Designing a minibinder against Helicobacter FliL

This site on the Helicobacter flagellar protein FliL poses a mixed chemical problem. Its strands offer backbone hydrogen bonds, while hydrophobic side chains lie among polar and charged ones, so a binder must cover the greasy surface without leaving polar groups buried and unpaired. Every structure and binding outcome here comes from computation, with nothing measured.

Target sequence: MDLINDKKEEENSDGGGSNAPSVQVANLSPEQQALLQNEAYKNPAAIQPIEKDFVINLKSPNPDNMREGGFVKFKATLLLGDKNTVKEIDAKVDVVRSVITDATSAFTGVELQSAQGRQKLANSIVSSLNSVLTDGKVAAIVFPDFVLQP

Starting minibinder, 72 residues: SEPFLLIVRAPEKEAVRRELRRLEKKYGIKILEAQLLNPGENEMFFIVWYESERIARRFLREFRRFIRRLGQ

Co-folded model of the target and the binder:
């Protein structure tokens, strides 16, 4: 608690955001705290980045104009509840990538603009991956470098 | 110790990630890059777990110094 209330420096975050690197310490929201009660986020049995970025066309909010969907680009990292799952994911990497792509394409850019929408995406991917894996469990997914173009 | 959110804004994203991995090992803390917020351009979000406030303060002091050097 004191680390956060030690204040962000009143440091000039005023560099206009153009070229002034900055660091801010903040509290997690109650939703984030609840989410992180999952031991996989704190102590995963294995961490497995999936090679190659994902660039995925999103669902159009207008069924009459499919061009309105936009796209998302991200890296994906799986947090695993069992280290033996690494071998199955490696063996099925094309299926894993297809599951991630298909699940993501069912979302709109508006949905992915919110933390709640991105958590729904994460949950959908984890659920879908666990339905195709036999020996292990994916506990969570994180998306470094998440870039949304709605 | 409750984790905290570390919000980093810097165009040198890979340098930031590399430094945080180094500091994670140095201080025995755990750092997970989060997607829980919609990042702006050059924005990165990290969740940090730590054993003690002393360790977290030393980590933050060193990391803030690194970030200041990026701005030079």
């Amino acid at each position: 608690m004191d680390l956060i209330n030690d204040k962000k420096e009143e440091e000039n975050s005023d560099g206009g955001g153009s070229n002034a690197p900055s660091v801010q310490v903040a509290n997690l929201s109650p939703e984030q705290q609840a989410l992180l009660q999952n031991e996989a986020y704190k102590n995963p049995a294995a961490i497995q980045p999936i090679e190659k970025d994902f660039v995925i066309n999103l669902k159009s909010p207008n069924p009459d104009n499919m061009r309105e969907g936009g796209f998302v680009k991200f890296k994906a990292t799986l947090l695993l509840g069992d280290k033996n799952t690494v071998k199955e994911i490696d063996a099925k990497v094309d299926v894993v990538r297809s599951v991630i792509t298909d699940a993501t394409s069912a979302f709109t850019g508006v949905e992915l603009q919110s933390a709640q929408g991105r958590q729904k995406l994460a949950n959908s991917i984890v659920s879908s991956l666990n339905s195709v894996l036999t020996d292990g469990k994916v506990a969570a997914i994180v998306f470094p470098d998440f870039v949304l173009q709605p | 110790s409750e984790p905290f959110l570390l919000i980093v804004r810097a165009p040198e994203k890979e340098a930031v990630r590399r430094e945080l991995r180094r500091l994670e090992k140095k201080y025995g803390i755990k750092i997970l890059e989060a997607q829980l917020l919609n990042p702006g351009e050059n924005e990165m979000f990290f969740i940090v777990w730590y054993e003690s406030e002393r360790i977290a303060r030393r980590f933050l002091r060193e990391f803030r110094r690194f970030i200041r050097r990026l701005g030079q």

In the starting model, the binder's first strand pairs with a target strand: binder L5, I7 and R9 make backbone hydrogen bonds with target A26, Q24 and S22. Each variant makes one substitution in the binder and is compared with the baseline, the best design so far.

1. Q: Would the E2→I variant be predicted to bind more weakly than the baseline, or more strongly? A: Far more weakly, most likely, so the baseline stays. Binder E2 sits in a loop and only grazes target M1, yet with isoleucine the binder has no reliable placement. So slight a contact does not explain the loss.

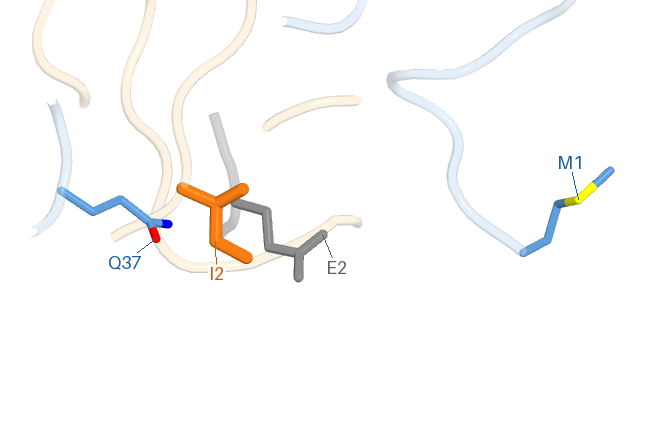
E2→I near target M1 and Q37, with the old side chain gray, the new one orange and target residues blue. These views use one predicted model apiece and draw its polar contacts as dashes; the text goes by what most predictions agree on, which may be fewer bonds.

2. Q: Does the Y50→V variant bind less well than the baseline in the model? A: No, about as well, and tyrosine stays. Binder Y50, in a loop, rests against target L3, whereas the smaller valine makes no consistent contact. Binder L6 also leaves target V23, but binder E53 no longer lies near the like charge of target D2, so loss and relief may offset each other.

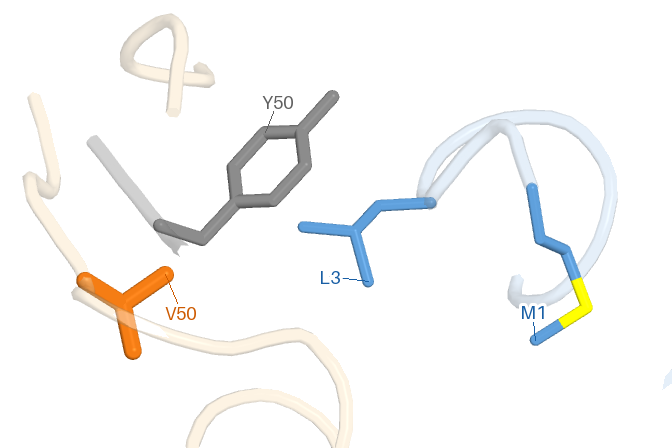
Y50→V with target M1 and L3.

3. Q: Is the F63→D variant expected to gain or lose affinity? A: It loses a great deal of predicted affinity and is dropped. Binder F63, in the second helix, lies against target V23; with aspartate, no dependable complex emerges. A short, charged side chain probably cannot replace a ring that shields a hydrophobic neighbour from water.

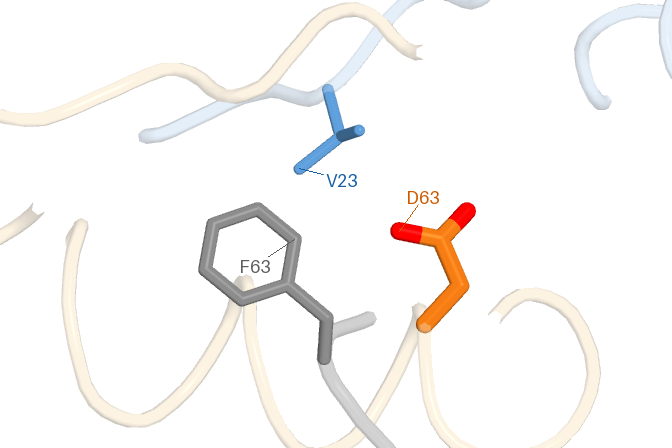
F63→D overlaid on the baseline pose, with target V23.

4. Q: Would modelled binding be weaker or stronger with K13→I? A: Much weaker, most likely, so lysine stays. Binder K13, in the first helix, forms a salt bridge with target D145, and the variant finds no convincing pose. Isoleucine cannot pair with a carboxylate, which suggests that the positive charge matters here.

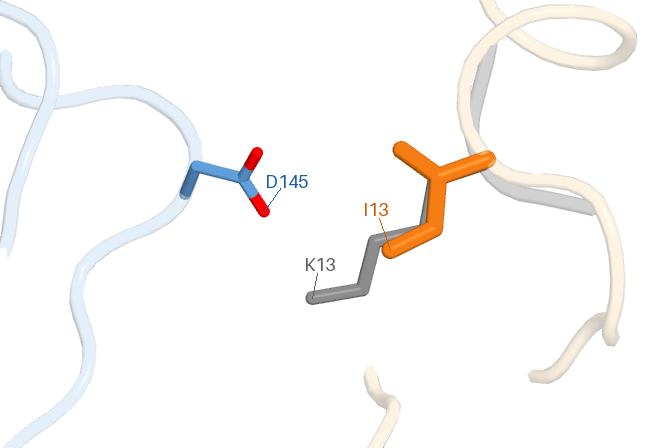
K13→I overlaid on the baseline pose, with target D145.

5. Q: Is the W49→L variant predicted to bind less well than the baseline? A: No, it is predicted to bind better and becomes the baseline. Binder W49, on the third strand, touches target L36, Y41 and K42, while leucine keeps only target L36. Elsewhere, binder P3 gains target L36, binder L37 gains target Q113, and binder I47 moves from target L36 to Q32, although binder F4 loses target L3. The smaller hydrophobic side chain may let its neighbours settle more comfortably.

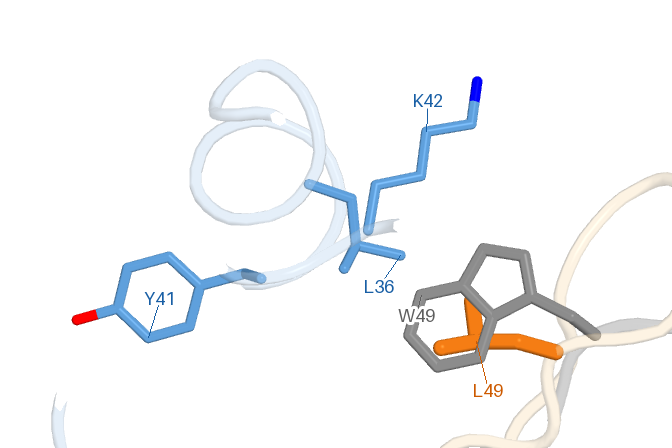
W49→L with target L36, Y41 and K42.

6. Q: Does the L36→Q variant gain or lose computed affinity? A: It gains computed affinity, and the baseline now carries both W49→L and L36→Q. The binder's loop leucine only brushes target F146, and glutamine brushes target Q32, F143 and F146. Nearby, binder A34 now meets target Q32 and binder Q35 hydrogen-bonds to target E31, while binder E14 loses a salt bridge to target K75 and binder L32 loses some packing. A polar residue may suit this lightly engaged position and help the loop present its neighbours.

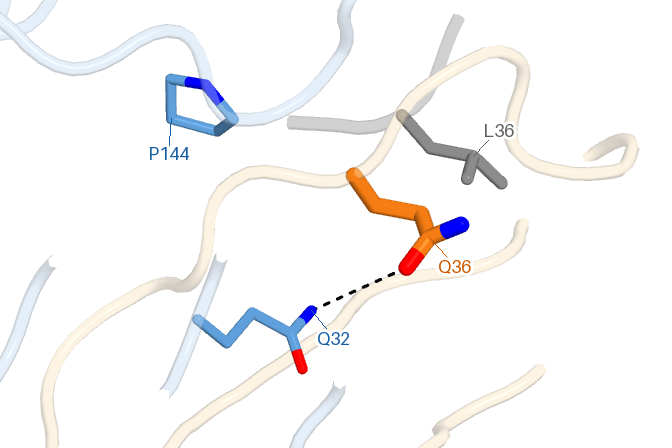
Binder L36→Q with target Q32 and P144.

7. Q: Would the R9→K variant be expected to bind more weakly or more strongly? A: Probably neither; the predictions are roughly equal, and arginine stays. Both residues make the first strand's backbone hydrogen bond with target S22, which plausibly explains the tolerance. Binder E14 regains its salt bridge with target K75, while some packing against target L36 and Y41 disappears.

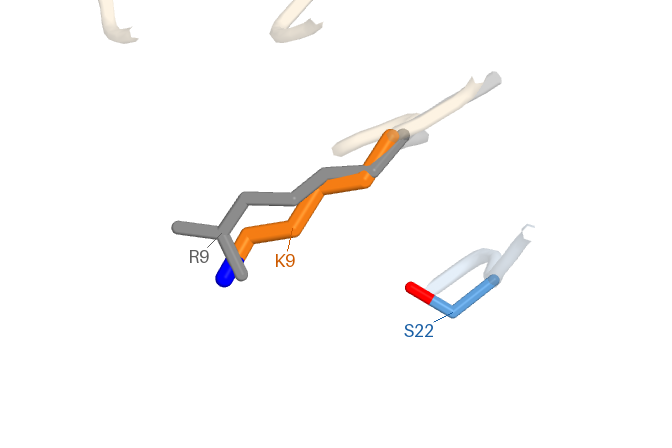
R9→K with target S22.

8. Q: Does the A34→E variant bind less well in the model? A: Yes, modelled binding is weaker, and alanine stays. Either residue at this loop position lies against target Q32, but with glutamate the hydrogen bond from binder Q35 to target E31 is lost. So are the contacts of binder P3 with target L28 and binder R57 with target D2. The added bulk or negative charge may unsettle the loop.

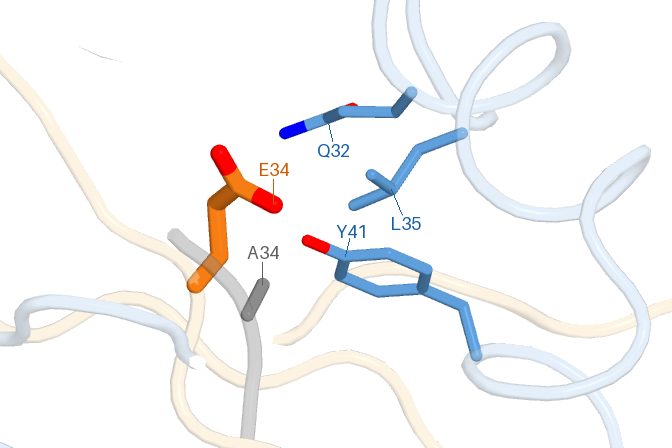
A34→E with target Q32, L35 and Y41.

9. Q: Is the Q36→P variant predicted to gain or lose affinity? A: Predicted affinity falls sharply, so glutamine stays. Binder Q36 touches target Q32, F143 and F146 only lightly, yet the proline variant cannot be placed with confidence. Proline restricts the backbone and removes its amide hydrogen, so it probably distorts a loop that accommodates both leucine and glutamine.

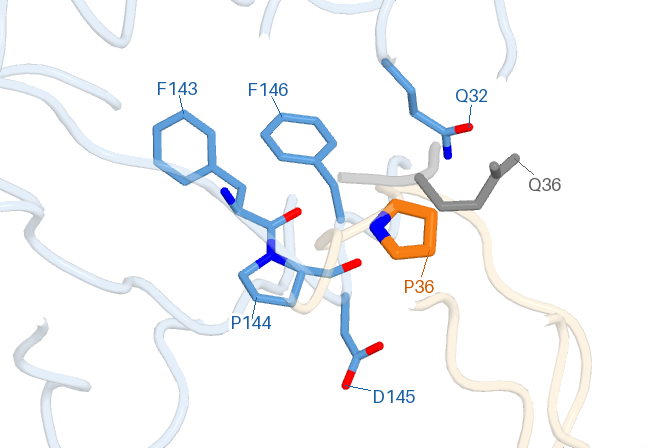
Q36→P overlaid on the baseline pose, with target Q32 and F143 to F146.

10. Q: Would predicted binding be weaker or stronger with L37→E? A: Weaker, most likely, and the variant is set aside. Binder L37, in the same loop, nestles against target R118, F146 and L148. Glutamate trades that packing for a salt bridge with target R118, and binder I47 and L49 lose touch with target L36. The new charge pair apparently does not repay the lost hydrophobic contact.

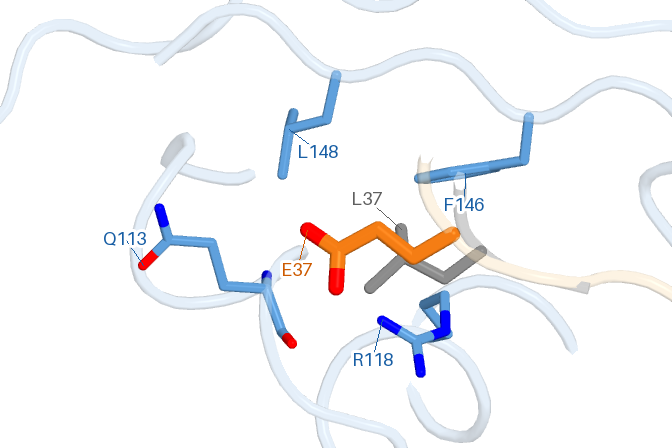
L37→E with target Q113, R118, F146 and L148.

11. Q: Is the Y50→L variant expected to bind less well than the baseline? A: Yes, far less well by prediction, so tyrosine stays. In this baseline, binder Y50 covers target M1 and L3, and leucine yields no trustworthy pose. Because valine is tolerated in the starting design, a simple need for an aromatic ring does not fit. Side-chain shape or the changed baseline could be responsible, and the contacts do not settle which.

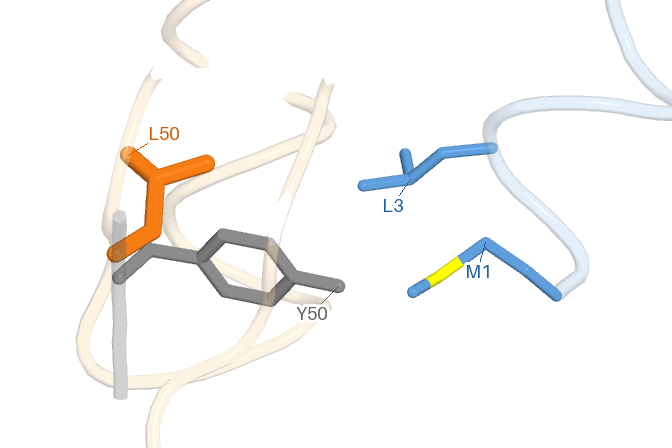
Y50→L overlaid on the baseline pose, with target M1 and L3.

12. Q: Does the P3→V variant gain or lose modelled affinity? A: It loses heavily in the model and is dropped. Binder P3, just before the first strand, sits against target L28 and L36; with valine, the binder's position is uncertain. Since valine is also hydrophobic, proline's ring shape or backbone rigidity may be what counts.

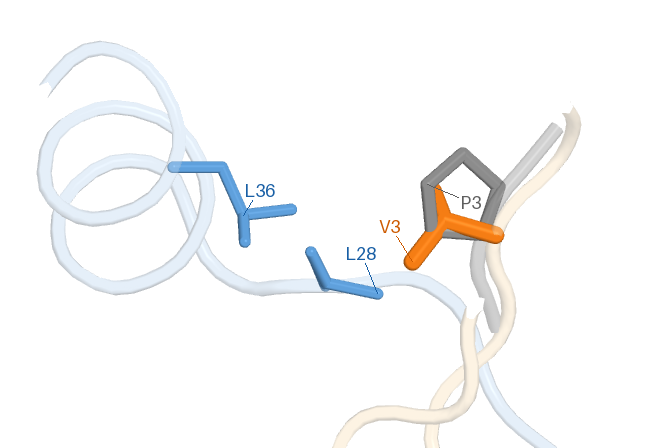
P3→V overlaid on the baseline pose, with target L28 and L36.

13. Q: Would the N38→Q variant be predicted to bind more weakly or more strongly? A: Far more weakly, most likely, so asparagine stays. Binder N38, in a loop, pairs backbone to backbone with target F146 and also hydrogen-bonds to the backbone of target L148. Glutamine gives no reliable complex. It keeps the amide but adds a methylene, which may carry that group past its partner.

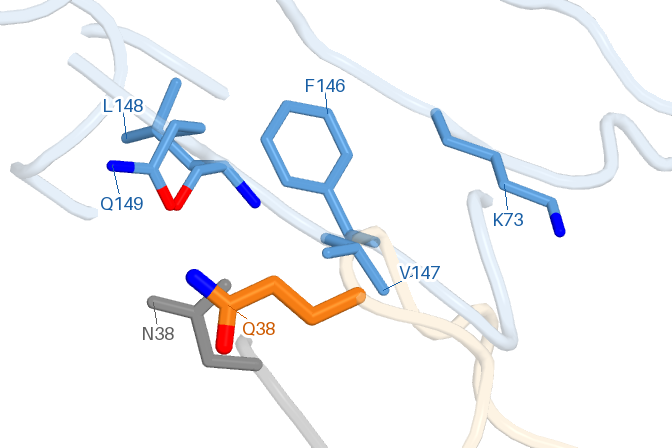
N38→Q overlaid on the baseline pose, with target K73 and F146 to Q149.

14. Q: Does the N38→L variant bind less well in the model? A: Yes, modelled binding is far weaker, and the baseline stands. The hydrogen bonds to target F146 and L148 give way to packing against target S114, A115 and R118. The binder shifts, and its K13 loses the salt bridge to target D145. Together with the glutamine result, this suggests that the position needs both asparagine's length and its polarity.

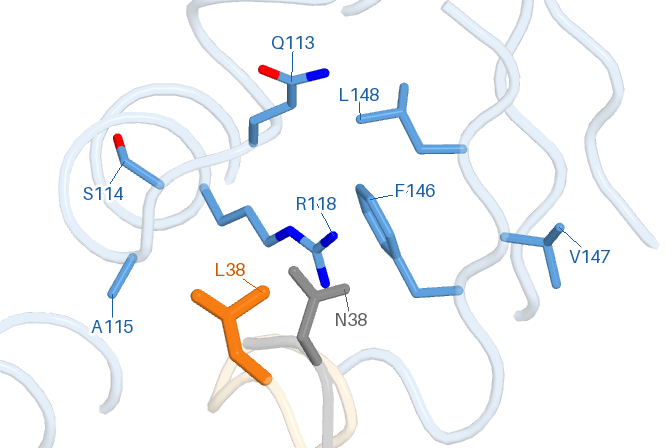
N38→L with target Q113 to A115, R118 and F146 to L148.

15. Q: Is the E2→F variant expected to gain or lose affinity? A: It is expected to lose a great deal, so glutamate stays. As with isoleucine, a glancing contact with target M1 gives way to no dependable pose. Both hydrophobic replacements fare badly, hinting that this end of the binder prefers charge or polarity, though the contacts do not show why.

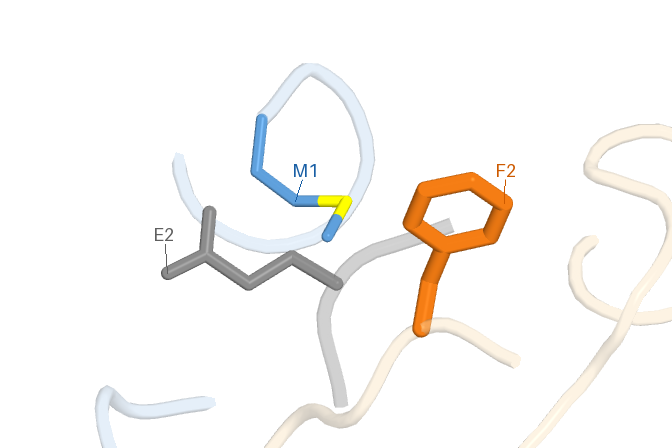
E2→F overlaid on the baseline pose, with target M1.

16. Q: Would computed binding be weaker or stronger with Q35→P? A: Much weaker, most likely, and the variant is dropped. Binder Q35, in a loop, hydrogen-bonds to target E31 and the backbone of target F143, leans on that phenylalanine, and bonds to target Q32 through its own backbone. Proline merely skims target V142, and the binder shifts, separating its K13 from target D145. Lost hydrogen bonding and a constrained backbone probably both contribute.

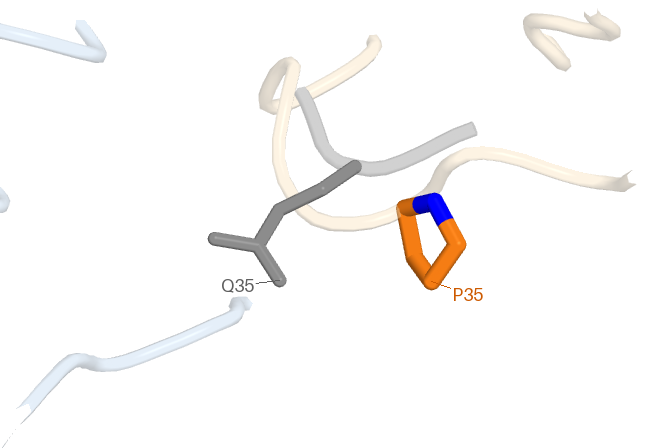
Q35→P, with the baseline binder overlaid on the variant's pose and no target residue near enough to draw.

17. Q: Is the R9→G variant predicted to bind less well than the baseline? A: Yes, far less well by prediction, so arginine stays. Binder R9 bonds to target S22 through the backbone, which glycine could do in principle, yet no convincing pose appears. Since lysine is tolerated, glycine's flexibility may loosen the strand, or a long, positive side chain may matter in its own right.

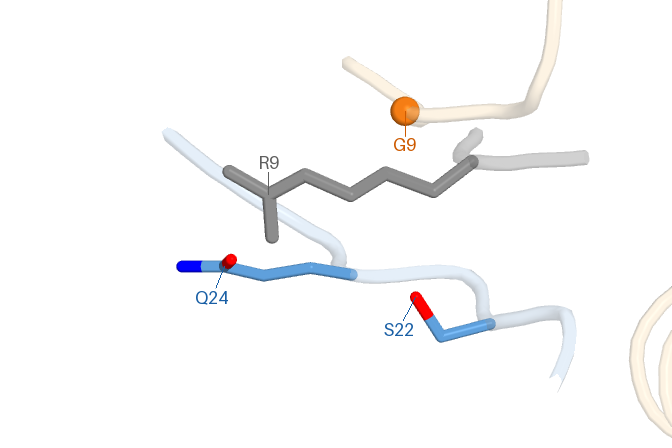
R9→G overlaid on the baseline pose, with target S22 and Q24.

18. Q: Does the R68→S variant gain or lose predicted affinity? A: Neither; predicted affinity is about unchanged, and the baseline stays. Binder R68, in the second helix, only just reaches target E10 and S13, and serine makes no lasting contact. This peripheral side chain seems to contribute little.

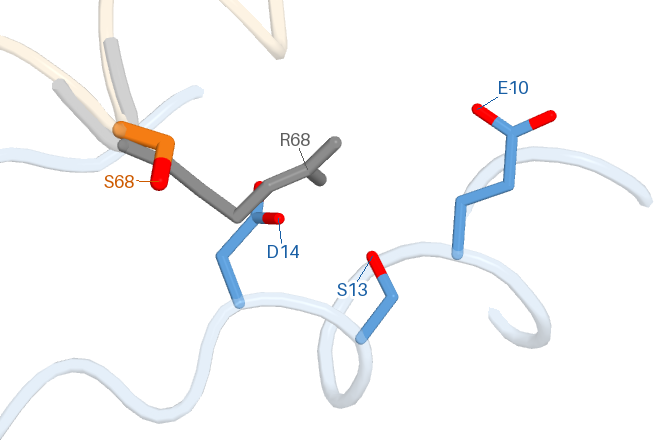
R68→S with target E10, S13 and D14.

19. Q: Would the K30→R variant be expected to bind more weakly or more strongly? A: More strongly, the model suggests, and it becomes the baseline. Binder K30, on the second strand, hydrogen-bonds to target N43, whereas arginine lies against target P44. Binder L32 regains target L79, although binder L37, I47 and R57 lose contacts with target R118, L36 and D2, respectively. Arginine keeps the charge, and its longer, flat-ended side chain may fit the proline ring better.

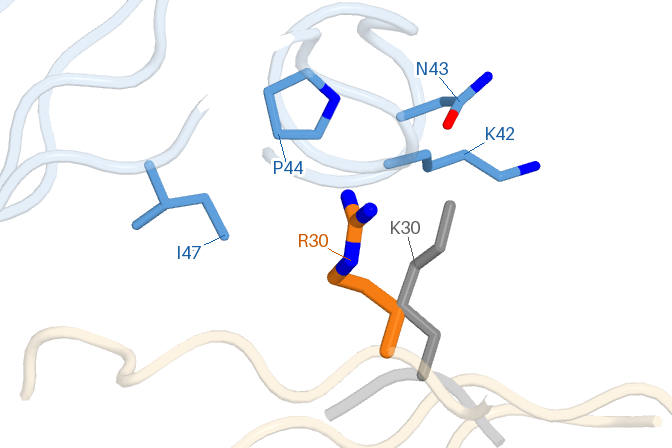
K30→R with target K42, N43, P44 and I47.

The best design overall carries K30→R, L36→Q and W49→L. It is predicted to bind far better than the starting design, and its interface is modelled with confidence.

Final sequence: SEPFLLIVRAPEKEAVRRELRRLEKKYGIRILEAQQLNPGENEMFFIVLYESERIARRFLREFRRFIRRLGQ

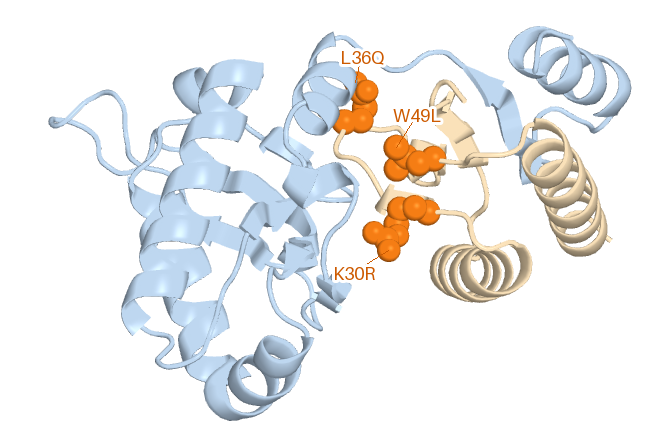
The whole final complex, with the target pale blue, the binder pale orange and the side chains that differ from the start as orange spheres.

The predictions favor a binder that grips FliL's backbone in two places. Binder L5, I7 and R9 pair with the target strand from S22 to A26, with arginine or lysine acceptable at position 9. Binder Q35 and N38 hydrogen-bond to the target stretch from F143 to L148, and position 38 appears to need asparagine's short amide. In that binder loop, the models prefer small alanine at 34, polar glutamine at 36 and hydrophobic leucine at 37.

Around these anchors, the predictions favor a positive charge at binder 13 facing target D145, phenylalanine at binder 63 over target V23, and proline at binder 3 against target L28 and L36. They also prefer leucine to bulky tryptophan at binder 49, and arginine to lysine at binder 30.

The binder substitutions they disfavor are proline at 35 or 36, glycine at 9, acidic residues at 34, 37 or 63, and hydrophobic replacements at 2, 13 or 38. Binder position 68 tolerates serine, while tyrosine remains the safest predicted choice at 50.